The surface our binder covered ran from an exposed strand, across a hydrophobic patch, to a loop and short helix bearing charged side chains. It belonged to a YbaK/aminoacyl-tRNA synthetase-associated domain-containing protein from Bacillota. Every structure here, and every gain, loss or tie, was a computational estimate rather than a measurement.

The target sequence was: MGHIKSILQENRIPFDILYHENPIRTAQEGADFFGIEIGQTAPTLILKSDKGYFAIIVSGGRGRVNLEKLSEILGCNQLKMAPPKEVQKITGYTVGSVPLVGLSLPCIIDKELFRYPFIYGGTGEPTSTLKIPPHALEQLNQVVAFLN

Our starting minibinder, of 94 residues, was: MIRIKKLPGNAFELEIIKDGVHVWGIIKVKDGKVDATLEVVKDGVLDIYHLANLSKDEFRKKLKEILEEHGVELSEESLLLIADEEVEEYVEEN

A model of the two together, with the target as the first chain:
């Protein structure tokens, strides 16, 4: 977590770290806890392909992702959800806690997130949540594609 | 295959792989109510479902409906193991 704070401060990104006693396990739980729309939550998912791993940061309001079309854009095959044990091995974080910034993976960003002045996502720790403007995702990650 | 693993905080990790469909789920049970996120992949499409404030029976019925929409049917015995607070770990092959 200190690494993520340093990145945000060095880049002058307005942010808040919101602490909570228990892990927030689902997007709906987070939306209820913070009193926000589910679309304002921004889970980071890890995708696996024949050419490696990608982070995809999706709006909690997105119901469908065309993985076949995304794989064509990315120039890869066999795009699927990474198993939880691989997520931990590759990123060092548990599923549900993968941070919004500071990953060394190529990143795909859901354009629906840009509807909001701030989004809520992972810090890398299960008992805290990062609130940042969505433009920080593009500024601080290796963005290789967008979901429309 | 069905895999269930209990997590801290009365939560459960769910994986189902059957008939060309892959489901990942996080399920939380609190005060008799179920919240869940289900990620279902079939034919190169990821569908994401957010379920909230359901009884266990309502959750299992909704899960059954989601699976059937994707061409998957689980036995009633398997469905009852999902969101069962006494299940620490379970694996079912085939």
């Amino acid at each position: 977590m200190g690494h993520i704070k340093s990145i945000l401060q060095e880049n002058r990104i307005p942010f808040d770290i919101l602490y909570h006693e228990n892990p927030i396990r689902t997007a709906q739980e987070g939306a209820d806890f913070f009193g926000i729309e589910i679309g304002q939550t921004a889970p980071t998912l890890i995708l696996k392909s024949d050419k490696g791993y990608f982070a995809i940061i999706v709006s909690g309001g997105r119901g469908r992702v065309n993985l076949e079309k995304l794989s064509e854009i990315l120039g890869c095959n066999q795009l699927k959800m990474a198993p939880p044990k691989e997520v931990q091995k590759i990123t060092g974080y548990t599923v549900g806690s993968v941070p919004l910034v500071g990953l060394s993976l190529p990143c795909i960003i859901d354009k629906e997130l840009f509807r909001y002045p701030f989004i809520y996502g992972g810090t890398g720790e299960p008992t805290s949540t990062l609130k940042i403007p969505p433009h920080a995702l593009e500024q601080l990650n290796q963005v290789v594609a967008f979901l429309n | 295959m069905i895999r269930i693993k209990k997590l801290p905080g009365n939560a459960f990790e769910l994986e189902i792989i059957k008939d060309g469909v892959h489901v990942w789920g996080i399920i939380k049970v609190k005060d008799g109510k179920v919240d869940a996120t289900l990620e279902v992949v079939k034919d190169g499409v990821l569908d994401i479902y957010h379920l909230a404030n359901l009884s266990k029976d309502e959750f299992r019925k909704k899960l059954k409906e989601i699976l059937e929409e994707h061409g998957v049917e689980l036995s009633e015995e398997s469905l009852l193991l999902i969101a069962d607070e006494e299940v620490e770990e379970y694996v079912e092959e085939n």

The binder's fifth strand and the preceding loop paired with the target's backbone between G63 and E68, while its other strands reached toward target M81, P84, R25 and E29. We compared each mutant with the parent sequence, meaning the best design up to that point.

We began with E to D at position 13 and I to V at position 48, which our calculations indicated strongly disfavored complex formation. Each side chain lost one carbon. Binder D13 no longer reached target P84, and V48 kept its backbone hydrogen bond to target G63 but stopped packing against it. Lost reach at either site may have been responsible.

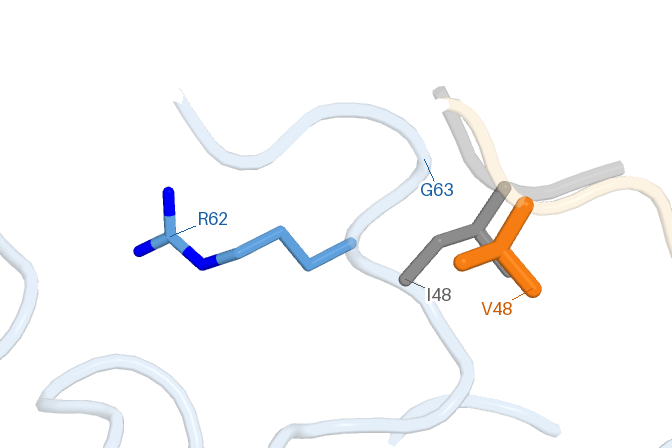
I to V at position 48 beside target R62 and G63, with the old side chain gray, the new one orange and target residues blue. Throughout, dashed lines are the polar contacts of just the one model drawn; some don't hold up in repeat predictions, and the text doesn't count them.

Next we computed P to K at position 8 with I to Q at position 26, and the outcome was roughly flat for binding. Binder P8's backbone hydrogen bond and I26's packing, both with target R25, gave way to glancing contacts. Those interactions appeared dispensable, and the parent sequence stayed.

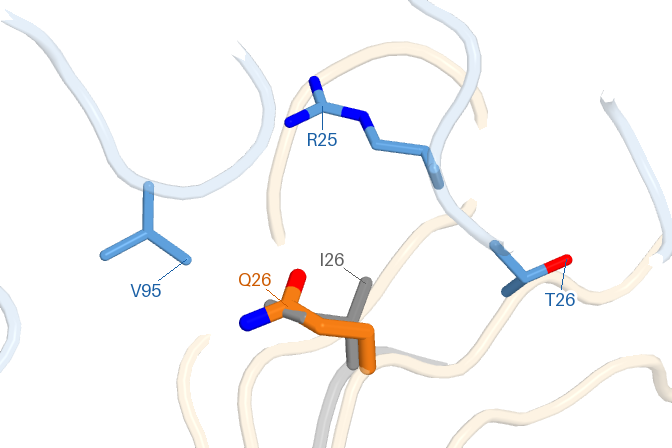
I to Q at position 26, near target R25, T26 and V95.

After E to N at position 39 and I to K at position 48, predicted binding was reduced. Binder residue 39 shifted from target L45 to M81, while binder L46 lost its own M81 contact. K48 kept the backbone pairing and reached target V58, but putting a charge against that hydrophobic residue may have been costly.

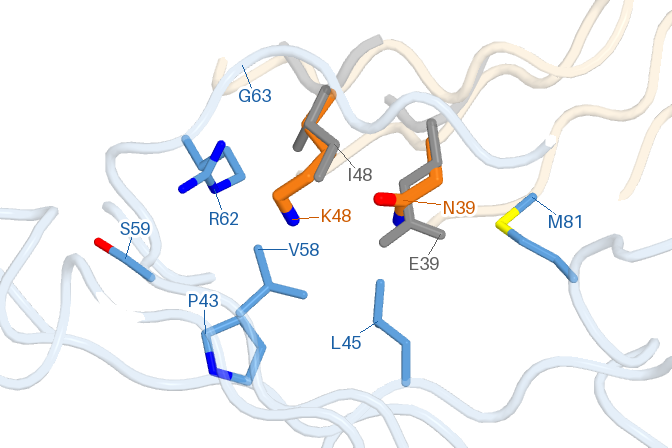
I to K at position 48 and E to N at position 39, with target L45, V58, G63 and M81.

For G to S at position 44 with I to A at position 48, modelled binding strength seemed far lower than for the parent sequence. No reliable bound arrangement emerged. Binder G44 had hydrogen-bonded to the backbone of target L67 and E68, and serine might have strained that loop, while alanine removed most of the side chain lying against target G63.

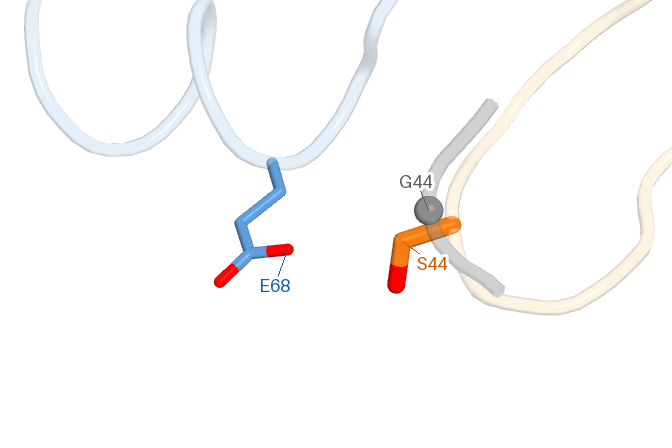
G to S at position 44, beside target E68.

Changing K to A at position 28 and T to R at position 37 produced much looser predicted binding. Again the binder could not be placed with confidence. Alanine could not replace K28's salt bridge to target E29, and arginine may have been too bulky where threonine had grazed target T26 and A27.

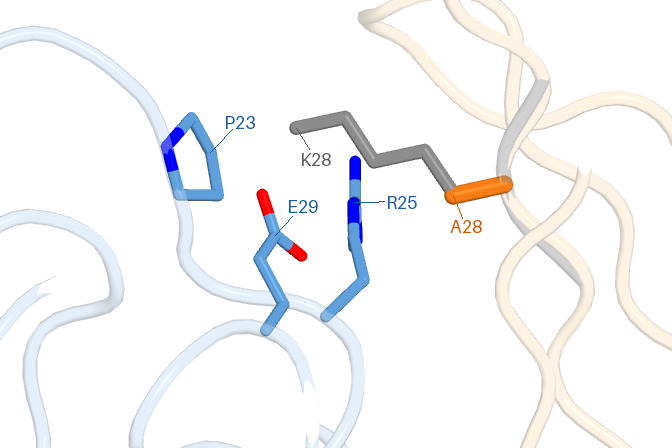
K to A at position 28, overlaid on the parent's pose near target P23, R25 and E29.

Our calculations indicated that V to M at position 45 with L to W at position 46 disfavored complex formation. Binder M45 added target N66, and W46 added target L45, I56 and V58 to leucine's contacts with V65, L67 and M81. Extra contacts did not explain a loss, though the large ring may have fitted awkwardly.

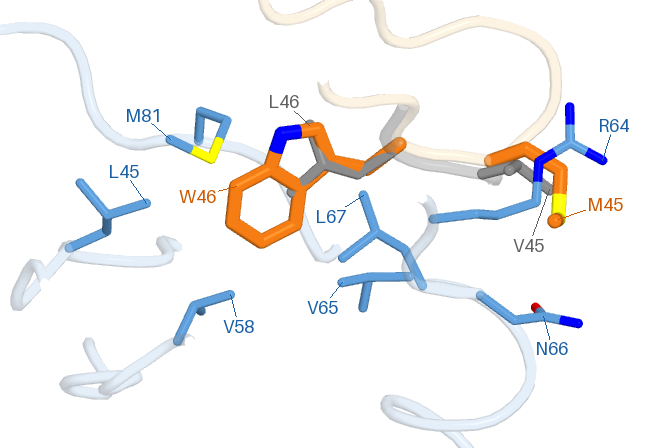
L to W at position 46 and V to M at position 45, among target L45, R64, V65, N66, L67 and M81.

We computed V to D at position 45 with H to Q at position 50 against the parent sequence, and binding came out about flat. Binder D45 gained a salt bridge to target R64. Q50 stayed against target I38 but lost histidine's hydrogen bond to the G60 backbone, and binder I48 stopped packing against target G63. Gains and losses perhaps cancelled, and neither change was kept.

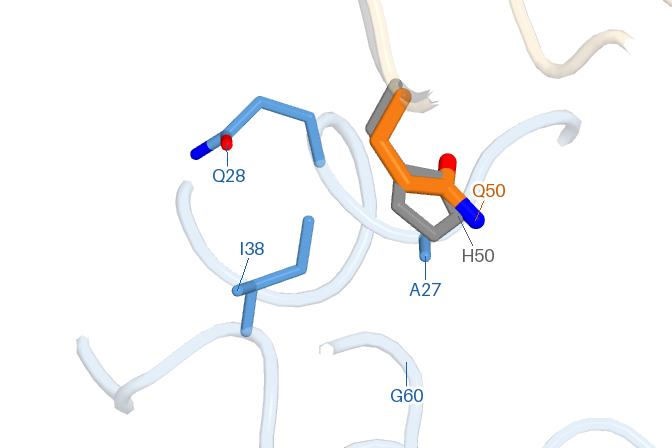
H to Q at position 50, with target A27, Q28, I38 and G60.

After A to E at position 11 and K to L at position 28, predicted binding was sharply reduced. Binder E11 formed a salt bridge with target R25 but sat near the like charge of target E29, which had just lost its lysine partner. Binder L7 and P8 also let go of R25. The new ion pair apparently could not repay that disruption.

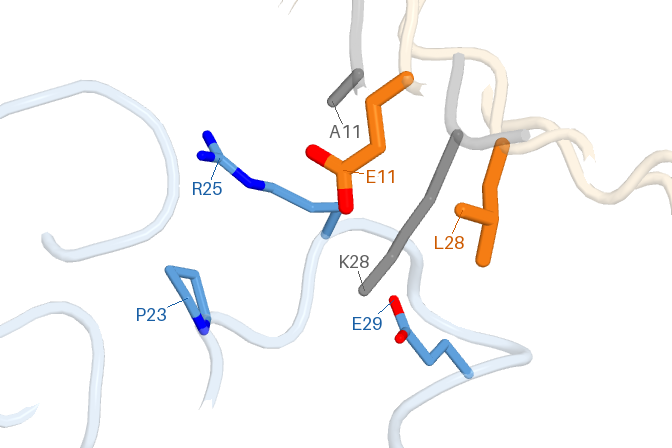
K to L at position 28 and A to E at position 11, near target P23, R25 and E29.

With D to V at position 43 and D to I at position 47, computed binding strength seemed far below that of the parent sequence. There was no dependable model of this complex. Binder D43 had only brushed target E68, whereas D47 had formed a salt bridge with target R64, making its removal the likelier, though unproven, cause.

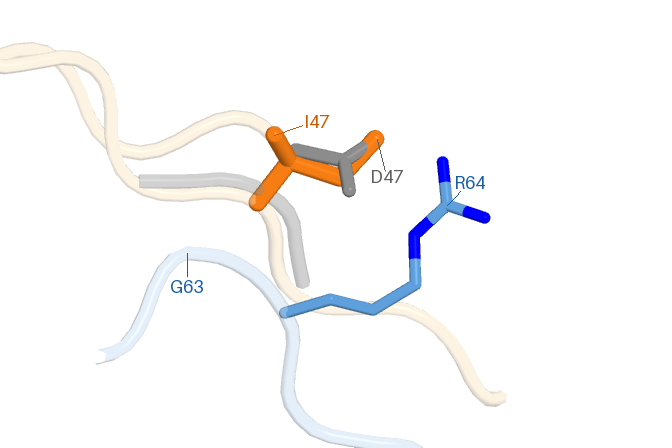
D to I at position 47, overlaid on the parent's pose beside target G63 and R64.

Changing E to Y at position 39 and H to D at position 50 produced tighter predicted binding. On the binder's fourth strand, Y39 covered target M81 as well as L45, and an aromatic ring plausibly suited that greasy patch better than a carboxylate. D50 stayed against target I38, its hydrogen bond moving from the backbone of G60 to G61. Both changes entered the parent sequence.

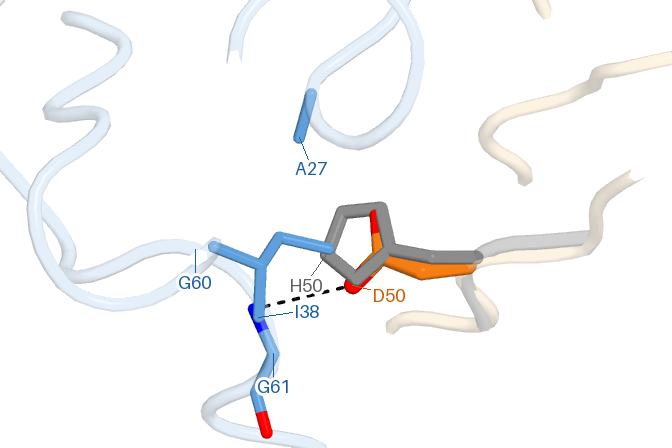
H to D at position 50, with target A27, I38, G60 and G61.

On that background, our calculations indicated that V to Q at position 45 with L to I at position 46 disfavored the complex. Binder residue 45 moved from target R64 to N66. I46 kept leucine's partners, but binder V41 lost target L67, and K28 no longer packed against target E29. Branching nearer the backbone may have altered how the sheet sat.

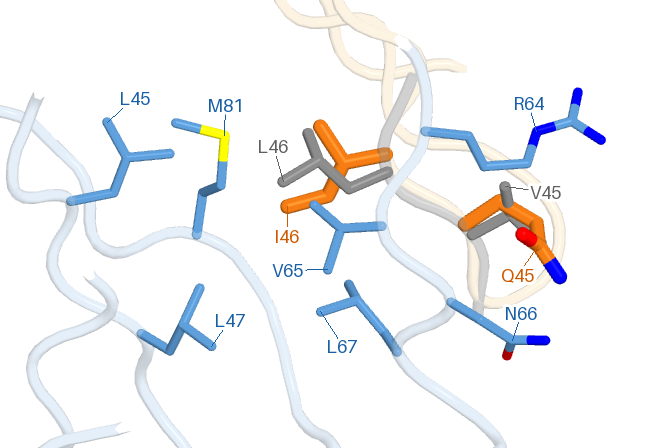
L to I at position 46 and V to Q at position 45, among target R64, V65, N66, L67 and M81.

We then computed T to D at position 37 with D to H at position 50, and the outcome was positive for binding. Where threonine had hardly made contact, binder D37 rested on target T26 and hydrogen-bonded to the backbone of A27. Aspartate often suits the free backbone amides at the start of a helix, and may have done so here. The restored H50 regained target G60 and lay against A27 and I38. Both were carried forward.

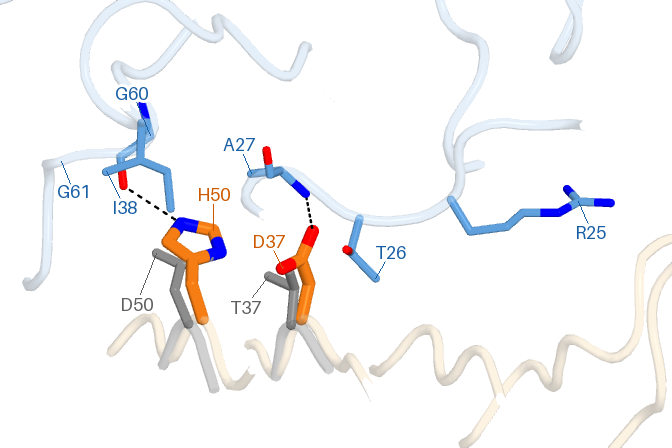
D to H at position 50 and T to D at position 37, with target T26, A27, I38, G60 and G61.

After L to Y at position 7 and D to A at position 37, expected binding was reduced. Binder A37 still touched target T26 but lost the hydrogen bond to A27, and Y7 gave up leucine's contact with target R25. That fitted a useful role for aspartate without isolating it.

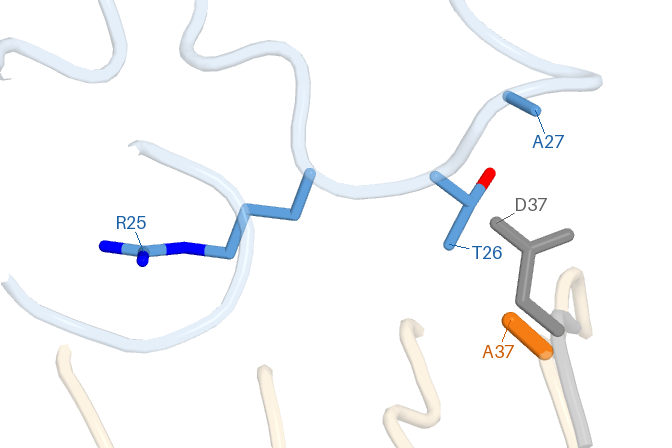
D to A at position 37, near target R25, T26 and A27.

For A to L at position 36 with L to Y at position 46, modelled binding seemed weaker than for the parent sequence. Binder L36 found no lasting partner. Y46 reached target L45 and L47, but binder Y39 lost target M81 and E13 lost target P84, suggesting that the ring gained room at the expense of other contacts.

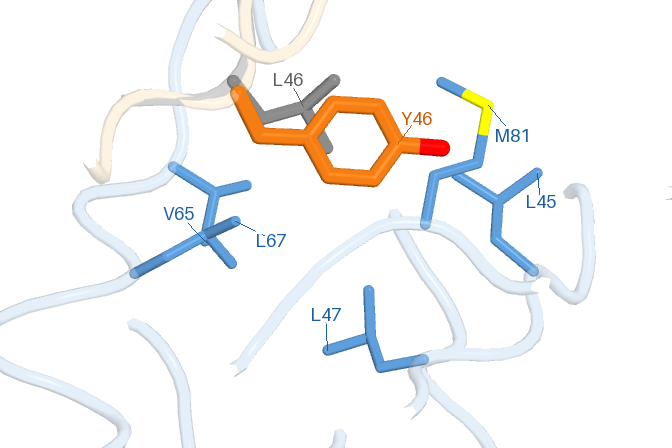
L to Y at position 46, among target L45, L47, V65, L67 and M81.

Changing W to V at position 24 and K to H at position 28 produced tighter predicted binding. On the binder's third strand, the smaller V24 kept target P84 and V95 and added M81. H28 lay against target P23, R25 and E29, replacing the salt bridge to E29 with a hydrogen bond, while binder K30 took over the ion pair. Unlike alanine or leucine, histidine preserved a polar link here, which may have helped. Both changes were kept.

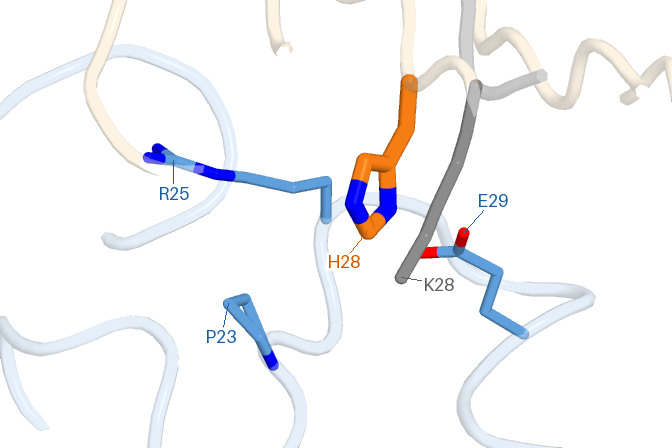
K to H at position 28, with target P23, R25 and E29.

That mutant was the best overall, with a confidently modelled interface and predicted binding far better than at the start. It carried V24, H28, D37 and Y39, and its sequence was: MIRIKKLPGNAFELEIIKDGVHVVGIIHVKDGKVDADLYVVKDGVLDIYHLANLSKDEFRKKLKEILEEHGVELSEESLLLIADEEVEEYVEEN

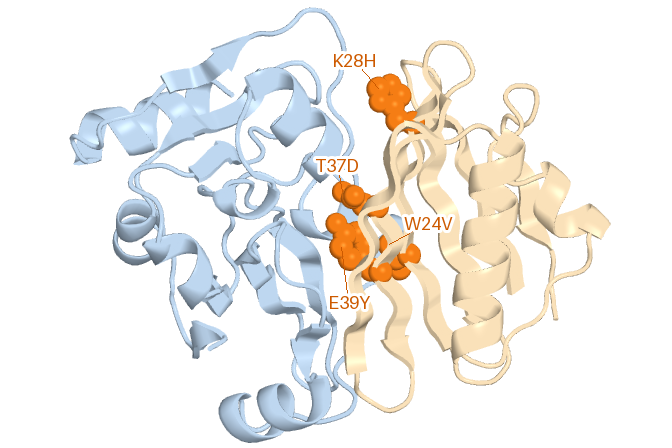
The whole final complex, with the target pale blue, the binder pale orange and side chains that differ from the start as orange spheres.

So what did this target want? The predictions favored backbone pairing through binder G44, L46 and I48, with leucine in the hydrophobic patch and an acidic residue at 47 facing target R64. They favored an aromatic ring at 39 and a compact hydrophobe at 24 around target M81, aspartate at 37 against the target A27 backbone, and a polar partner for target E29 at 28, supported by binder K30. Binder positions 8, 26 and 50 looked more forgiving. Because changes came in pairs, these assignments remained inferences, but the predictions argued against enlarging or rebranching L46, shortening or charging I48, replacing G44, and putting nonpolar side chains at 28, 37 or 47.